# Antibody substitutions against a Massilia DUF3168 domain-containing protein

Target, the DUF3168 domain-containing protein from Massilia: MTPHEQIRLVLGELAGGRVFPGIADAGTPTPYVTFQVIGGPPINFITGEVPAKRFMRVQINVWSDTSIEAFEVVEQVENAFHAEKVLQMEVLTNPSDTYDELTEHRGAMQEFQLFL

Starting Fv (heavy H: and light L:, each numbered sequentially; unprefixed residues are the target's): VH: DVQLQESGPSLVKPSQTLSLTCSVTGDSISLRTWSWIRKFPGNRLEYMGYVNFSGKTYYNPSLKSRISITRDTSKNQYYLDLNSVTTEDTATYYCANLARGYWGQGTLVTVSA VL: DIVLTQSPATLSVTPGNSVSLSCRASQSISDALHWYQQKSHESPRLLIKYASILMSGIPSRFSGSGSGTDFTLSINSVETEDFGMYFCQQTWTDNQTFGGGTKLEIK

The two are predicted to dock like this:
């Protein structure tokens, strides 16, 4: 199971399950979630073995017609990641406002470290 | 270990309200979205609606005037009320968390005079 | 409503052979399509989420594919415990819908 698939399954309760890596299709009903896996600290074994899992930095974006709803959903993203103990989640940023000029959707963005 | 159990009457008269309870163990209902689904004779499944983590509800438009889904987080239960039933509401009713694939065992409700 | 059309309605197969079950949506639903198995007197069992993600504990002989409107559940080398009803479900909108089902039976 890939890191992207794990994130989609964990967040499947939220936004009607409209959780997408990278970008969402045009016409996606709000609210929806997009995310990017944007690196993270490596694990290097002294033996040279490749680790089965890695710490990864994940940017979560929630999109809605209103900032209030976007922030409510991103709060639940944090709760969902926290509830999955195997992810060893750490919050890297507080939620912040964002805006998508093309869709005119309001966004809430937050970044987490996950063990994927 | 998450378990869901439906409870309520197995026989309801036409024009009455069908009321069911879903009892959830092994998880907090305040963290998840919880659904009701029914299976008619002939194996047709119908999605009825949900109550989500914030208490917001969605109802199938075909049922919208008759359905209510509520929850009691202190009892870790959520409920289905379906008003003004007819014999066409005879079905097996399931409570479920669809995102994780958790389903109750189902309860057959017969609407008959 | 988004209509999901499953075909065939019934599929008879000898154990050891492979099968494919079809689900077609009346409009694009991206990959918001999920597959269930339901055996007699049991609750539905989630097999696959998002068209292709195999759930934990489901045998690797099950796989799913598709996006948009045309989706397939494949079972490689069918086993006797695999017969029963198979349903697809879409969650693209809150007005979620199920397909009519495919009955998989032993030939």
């Amino acid at each position: 199971m890939t890191p992207h698939e794990q994130i989609r399954l964990v967040l499947g309760e939220l936004a009607g399950g409209r959780v997408f890596p990278g970008i969402a299709d045009a016409g996606t009903p709000t609210p929806y979630v997009t995310f990017q896996v944007i690196g993270g600290p490596p694990i290097n074994f002294i033996t040279g073995e490749v680790p089965a899992k890695r710490f990864m930095r994940v940017q979560i974006n929630v999109w809605s017609d209103t900032s209030i709803e976007a922030f409510e959903v991103v709060e639940q993203v944090e709760n969902a990641f926290h509830a999955e103990k195997v992810l060893q989640m750490e919050v890297l940023t507080n939620p912040s406002d964002t805006y998508d000029e093309l869709t005119e959707h309001r966004g809430a963005m937050q970044e987490f470290q996950l063990f994927l | 270990d998450v378990q869901l159990q439906e409870s309520g009457p197995s026989l309801v008269k036409p024009s009455q309200t069908l009321s069911l309870t879903c009892s959830v163990t092994g998880d907090s209902i305040s963290l998840r979205t919880w659904s009701w689904i029914r299976k008619f004779p002939g194996n047709r499944l119908e999605y009825m609606g949900y109550v989500n983590f914030s208490g917001k509800t969605y109802y199938n438009p075909s049922l919208k005037s008759r359905i209510s889904i509520t929850r009691d987080t202190s009892k870790n239960q959520y409920y289905l009320d379906l008003n003004s039933v007819t014999t066409e509401d005879t079905a097996t009713y399931y409570c479920a968390n669809l995102a994780r694939g958790y389903w109750g065992q189902g309860t057959l409700v017969t609407v008959s005079a | 409503d988004i209509v999901l059309t499953q075909s065939p309605a019934t599929l008879s197969v000898t154990p050891g052979n492979s099968v494919s079950l079809s689900c077609r949506a009346s409009q694009s639903i991206s990959d918001a399509l999920h597959w269930y198995q339901q055996k007699s007197h049991e609750s539905p069992r989630l097999l696959i989420k998002y068209a292709s993600i195999l759930m934990s504990g489901i045998p690797s002989r099950f796989s799913g594919s598709g996006s948009g409107t045309d989706f397939t559940l494949s079972i490689n080398s069918v086993e006797t415990e695999d017969f029963g009803m198979y349903f697809c479900q879409q969650t693209w909108t809150d007005n979620q819908t199920f397909g009519g089902g495919t009955k998989l039976e032993i030939k």

All structures and binding outcomes here are computed predictions, untested by experiment.

## The light-chain aromatics and CDR-H3

Step 1, L:Y50L/L:W92A, was predicted to destabilize the complex severely. In CDR-L2, L:Y50 had rested against R8 and L9 and hydrogen-bonded to the G17 backbone, while L:W92 in CDR-L3 had covered F20, T28 and P29. No reliable binding mode emerged without them. Lost aromatic surface was a plausible cause, though neither substitution was isolated.

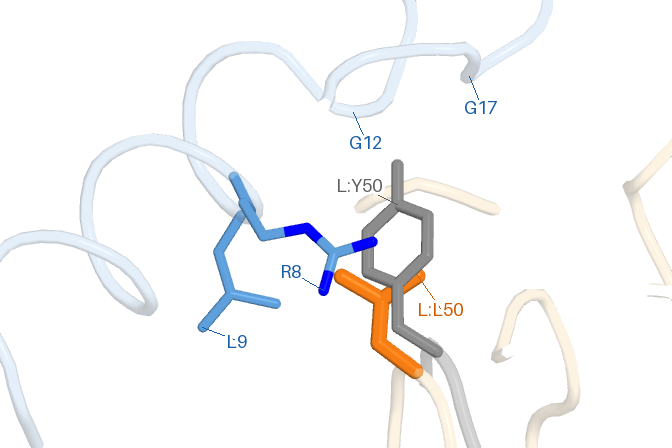
L:Y50L near R8, L9, G12 and G17, with the old side chain gray, the new one orange and target residues blue. These views use one predicted model apiece and draw its polar contacts as dashes; the description keeps to bonds found in a majority of the models.

With H:N97I/L:D94Y in step 2, predicted affinity was far lower. H:N97 in CDR-H3 had hydrogen-bonded to E13, which an isoleucine side chain cannot do, and L:D94 in CDR-L3 had only grazed G16 and R18. The model again found no dependable placement, leaving the cause unresolved.

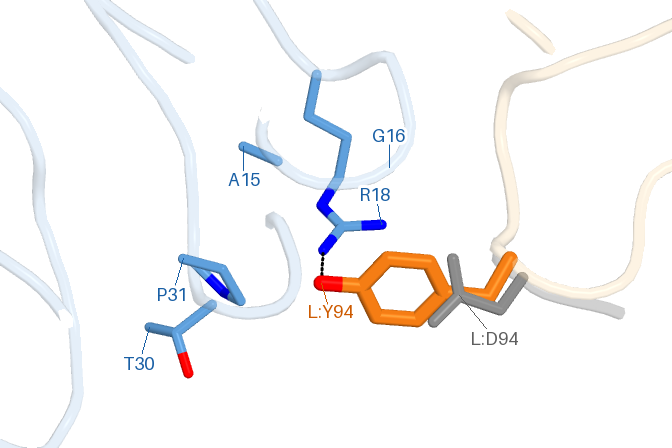
L:D94Y beside A15, G16, R18, T30 and P31.

Step 3 combined H:R100Y/L:S30E and was computed to be strongly unfavorable. In CDR-H3, salt bridges to E13 and E84 gave way to a tyrosine hydrogen bond with E84. In CDR-L1, a serine that had brushed F20 and D25 became a glutamate pressed against D25, bringing like charges together.

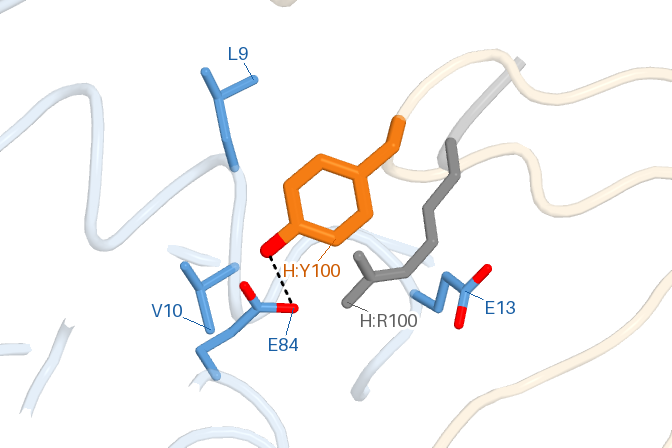
H:R100Y with L9, V10, E13 and E84.

H:R100Y alone, in step 4, was expected to reduce affinity, though less drastically. Tyrosine again bonded to E84 but left E13, which probably explained the loss. The milder result suggested that L:S30E had added its own penalty.

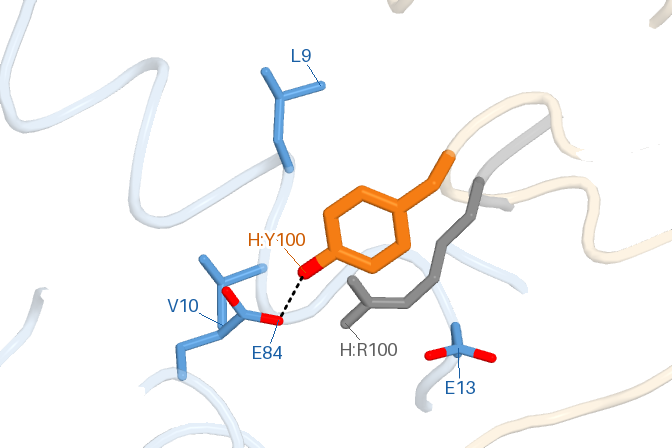
H:R100Y among L9, V10, E13 and E84.

The modelled interaction became much weaker in step 5, with H:N97I/L:I53N. H:I97 gave up the E13 hydrogen bond and hardly reached that residue. In CDR-L2, L:N53 stayed against E5 but lost L9, as did L:Y50. Either the missing polar bond or the thinner hydrophobic cover could have been responsible.

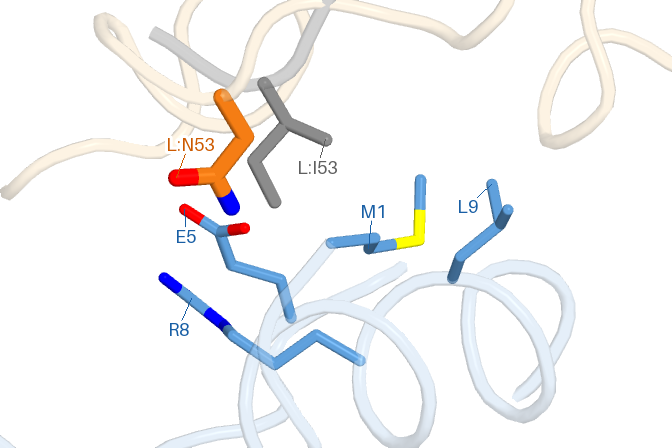
L:I53N near M1, E5, R8 and L9.

## CDR-H2 and the light chain around G16–F20

Step 6, H:N52E/L:Q96W, was predicted to stabilize the complex and became the baseline. Neither original residue had made a lasting contact, nor did H:E52 in CDR-H2 at this stage. L:W96 in CDR-L3, however, lay against G16 and hydrogen-bonded to its backbone, which glycine leaves accessible to a broad ring. H:F53 also gained A80 and L:W92 gained G27, while L:Y50 lost L9. Tryptophan was the likelier contributor, but was never tested alone.

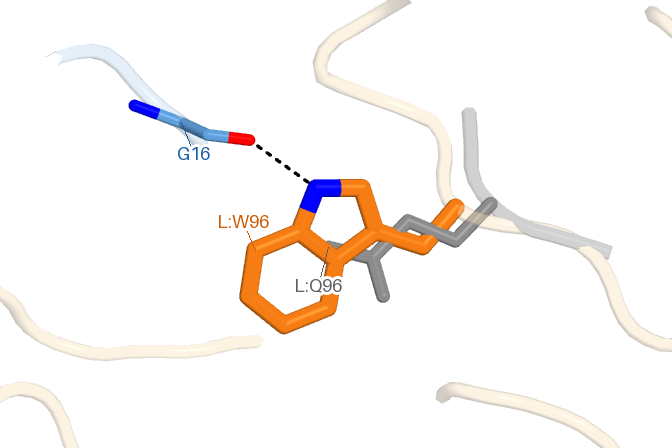
L:Q96W beside G16.

Predicted affinity fell with L:D31G/L:L54F in step 7. Glycine removed the CDR-L1 salt bridge to R8, while phenylalanine in CDR-L2 only skimmed M1, as leucine had. The contacts of H:F53 with A80 and L:M55 with L9 also disappeared. The lost charge pair seemed the most direct explanation.

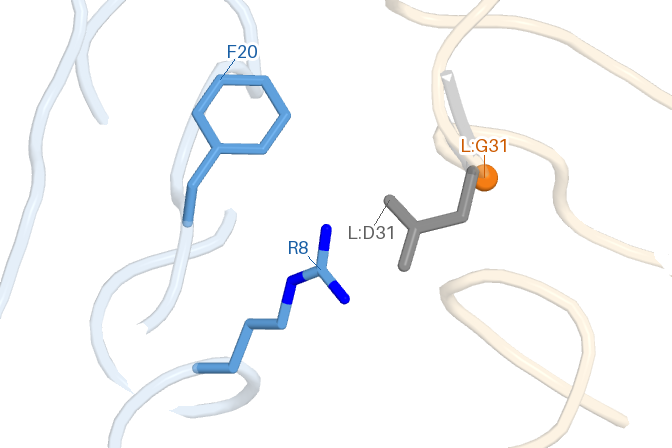
L:D31G with R8 and F20.

Step 8, H:F53Y, was computed to be unfavorable. The CDR-H2 phenylalanine had nestled among E13, L14, Q76 and A80, whereas tyrosine retained only Q76. This snug, partly nonpolar site apparently had little room for a hydroxyl.

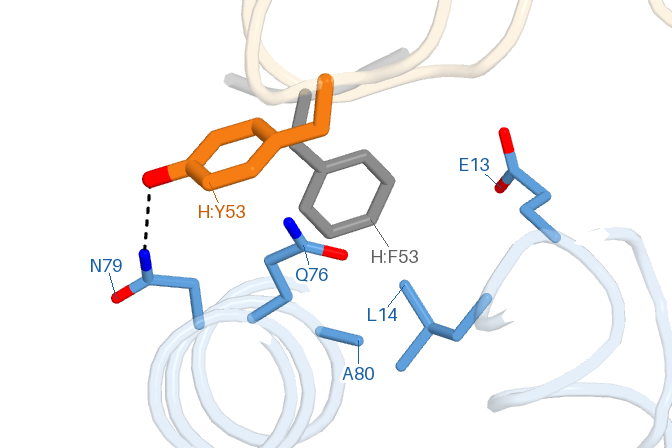
H:F53Y among E13, L14, Q76, N79 and A80.

L:A32L, in step 9, was expected to enhance affinity and was carried forward. Alanine had made no sustained contact from CDR-L1, but leucine reached R18 and F20, probably filling a gap between the arginine's aliphatic stem and the ring. L:W92 let go of F20, while L:S30 settled against D25 and L:Y50 regained L9.

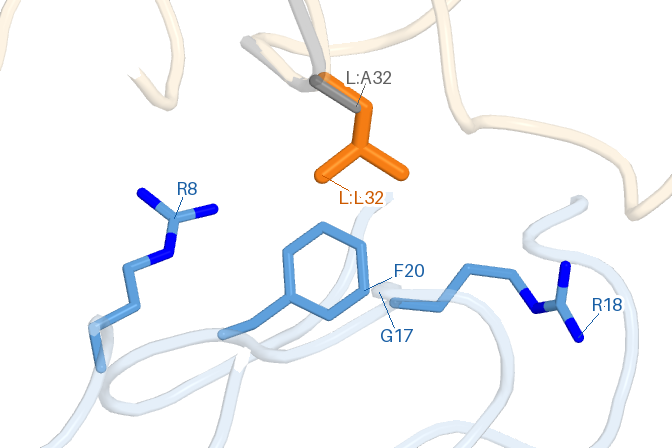
L:A32L near R8, G17, R18 and F20.

Step 10, L:L32A/L:D94G, made the modelled interaction far weaker. The reversion removed leucine's contacts with R18 and F20, and glycine abolished the salt bridge that L:D94 now made with R18. L:W92 returned to F20, but contacts with L9, D25 and G27 lapsed. The loss exceeded the previous gain, suggesting that the aspartate mattered too.

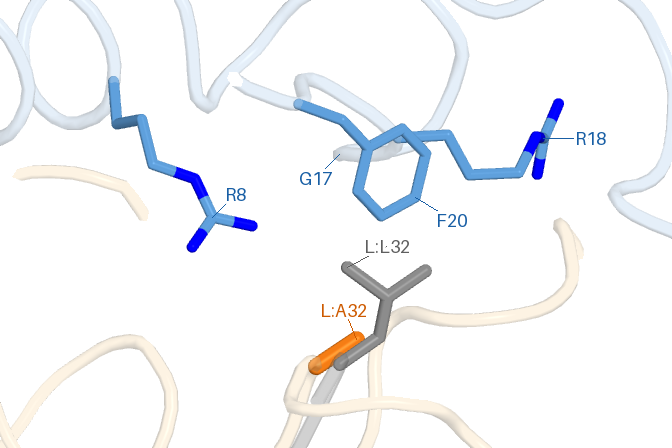
L:L32A near R8, G17, R18 and F20.

## The D25–P29 loop and the acidic patches

In step 11, H:K56G/L:S30W was predicted to destabilize the complex. Glycine eliminated a CDR-H2 salt bridge with E72, and L:W30 touched D25 without serine's hydrogen bond. L:W92 shifted from G27 to F20, and L:M55 left L9. Either lost polar interaction could have accounted for the result.

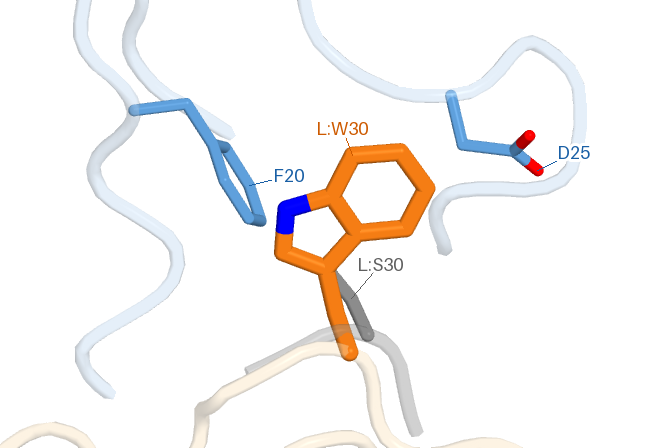
L:S30W with F20 and D25.

Predicted affinity was essentially unchanged by H:T33A/L:W92Y in step 12, so the baseline stayed. The CDR-H1 bond to E13 survived because it came from the binder's backbone. L:Y92 kept tryptophan's backbone bond to R18 and its contacts with T28 and P29, and hydrogen-bonded to the G27 backbone. L:W96 lost its G16 hydrogen bond and L:S30 loosened from D25, with no evident net cost.

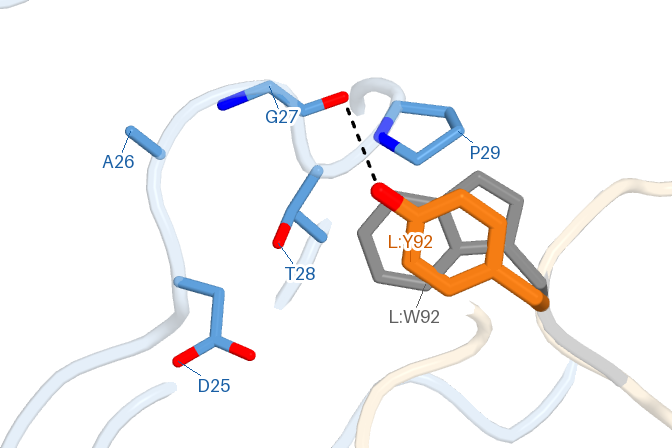
L:W92Y along D25, A26, G27, T28 and P29.

Step 13, H:R100N, was computed to be about neutral and was not kept. Asparagine replaced the E13 and E84 salt bridges with a hydrogen bond to E13, and H:K56 picked up a salt bridge with E69. Set beside tyrosine's result on the earlier baseline, this suggested that reaching E13 mattered more than positive charge.

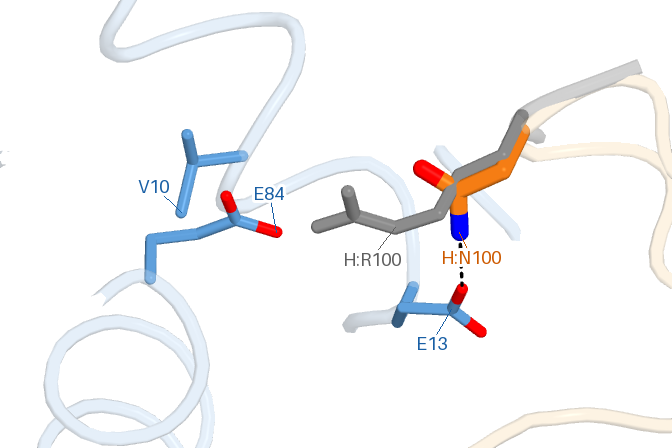
H:R100N with V10, E13 and E84.

## The light chain from helix E5–G12 to P29

The modelled interaction weakened with L:S30P/L:Y50E in step 14. Proline stayed against D25 but could not donate a hydrogen bond. L:E50 touched R8 without forming a salt bridge, and lost tyrosine's L9 contact and G17 backbone bond. L:M55 also left L9, while L:W92 regained F20. The nearby arginine apparently offered too little to offset these losses.

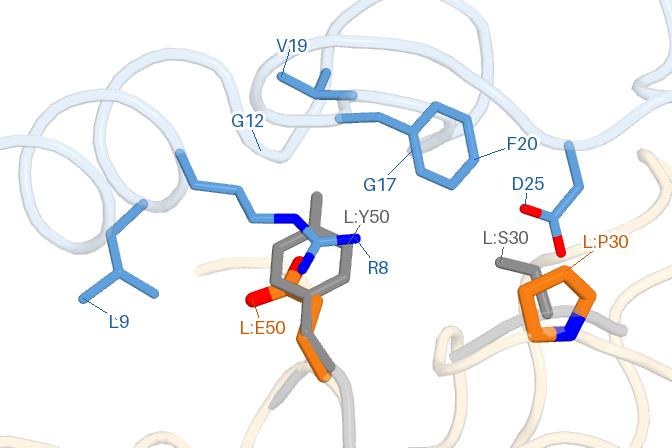
L:S30P/L:Y50E with R8, L9, G12, G17, V19, F20 and D25.

Step 15, L:L32I/L:T91I, was expected to reduce affinity. L:I32 kept F20 but missed R18. In CDR-L3, L:I91 pressed on G17, which threonine had only brushed, while L:W96 lost G16 entirely and L:S30 loosened from D25. Isoleucine's branching may have fitted poorly at L:32, or the extra bulk at L:91 may have displaced the tryptophan.

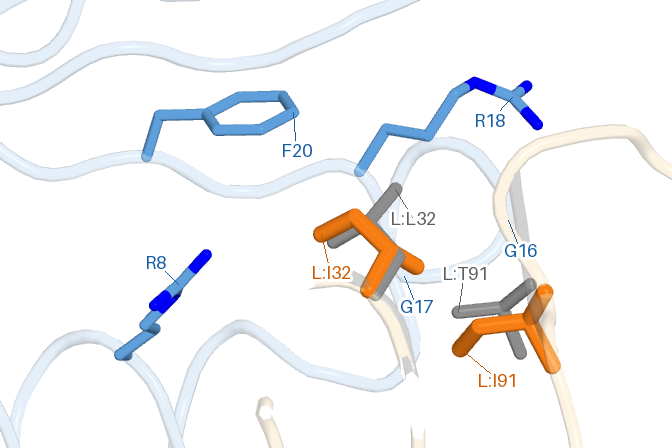
L:L32I/L:T91I around R8, G16, G17, R18 and F20.

For L:D31E/L:I53A in step 16, predicted affinity was lower. Glutamate preserved the R8 salt bridge, but L:A53 kept only E5 and lost L9, and L:Y50 lost its bond to G17. Reduced cover of L9 was a plausible cause, although the longer acid might also have disturbed the fit.

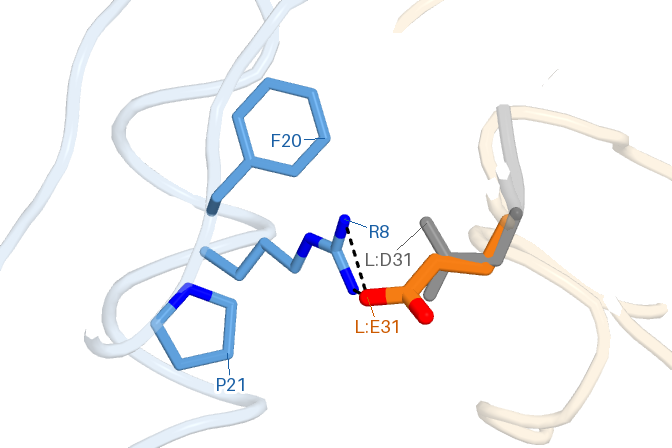
L:D31E beside R8, F20 and P21.

Step 17, the framework substitution L:K49Y, left predicted affinity about level and was not adopted. Tyrosine kept lysine's L9 contact and added G12, while L:Y50 moved from L9 to G12. H:R100 gained a bond to the V10 backbone and H:K56 a salt bridge with E69. The contacts did not explain why these additions brought no benefit.

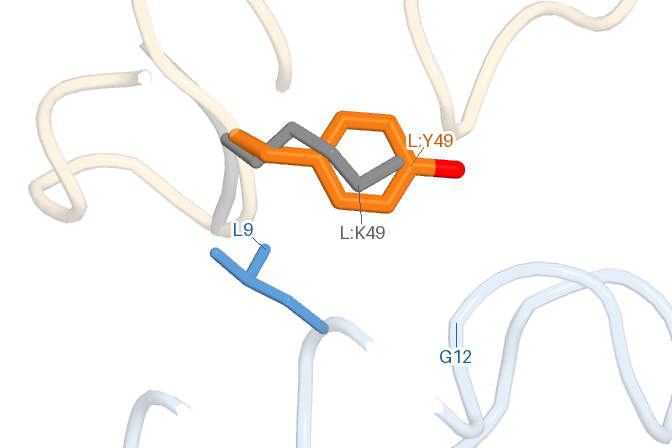
L:K49Y with L9 and G12.

L:W92Y alone, in step 18, was predicted neither to stabilize nor to destabilize the complex appreciably, and the baseline stood. Tyrosine again held R18, T28 and P29 and bonded to the G27 backbone, while L:S30 loosened from D25. Either ring appeared adequate, and comparison with step 12 implied that H:T33A had cost little.

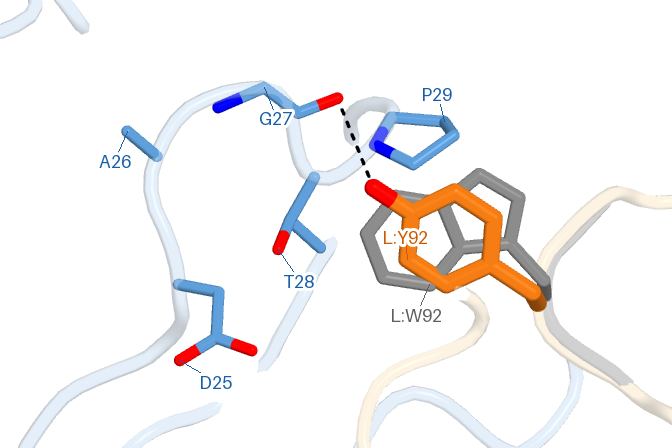
L:W92Y beside D25, A26, G27, T28 and P29.

## The whole interface

The best design came from step 9 and carried H:N52E/L:A32L/L:Q96W. Its predicted affinity was far higher than the starting Fv's, and its confidently modelled interface also showed H:E52 hydrogen-bonding to Q76.

Final sequence: VH: DVQLQESGPSLVKPSQTLSLTCSVTGDSISLRTWSWIRKFPGNRLEYMGYVEFSGKTYYNPSLKSRISITRDTSKNQYYLDLNSVTTEDTATYYCANLARGYWGQGTLVTVSA VL: DIVLTQSPATLSVTPGNSVSLSCRASQSISDLLHWYQQKSHESPRLLIKYASILMSGIPSRFSGSGSGTDFTLSINSVETEDFGMYFCQQTWTDNWTFGGGTKLEIK

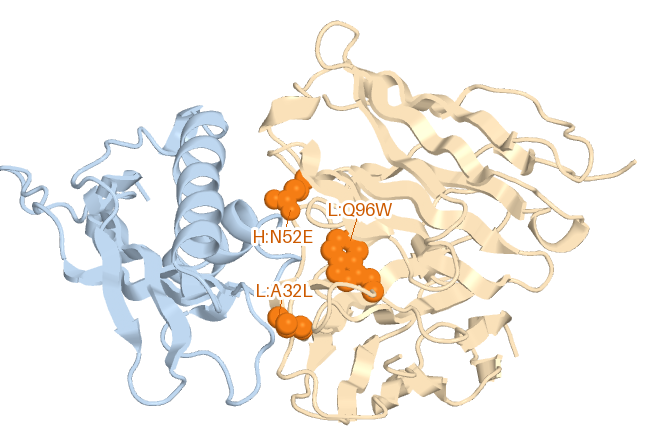
The final complex, with the target pale blue, the binder pale orange and side chains that differ from the start as orange spheres.

On the heavy chain, the predictions favored hydrogen-bond donors around E13: asparagine at H:97, arginine or asparagine at H:100, and the backbone of H:33. They preferred phenylalanine at H:53, against L14, Q76 and A80, and were consistent with keeping H:K56 near E69 and E72.

On the light chain, they favored leucine at L:32 against R18 and F20, tryptophan at L:96 over G16, and tryptophan or tyrosine at L:92 along G27–P29. Paired substitutions gave less certain support for L:Y50 and L:I53 over L9, acids at L:31 and L:94 facing R8 and R18, and L:S30 beside D25.

The predictions argued against tyrosine at H:53 or H:100 and, more tentatively, against an acid next to D25, isoleucine at H:97, added bulk at L:91 and glycine in place of a salt-bridging residue.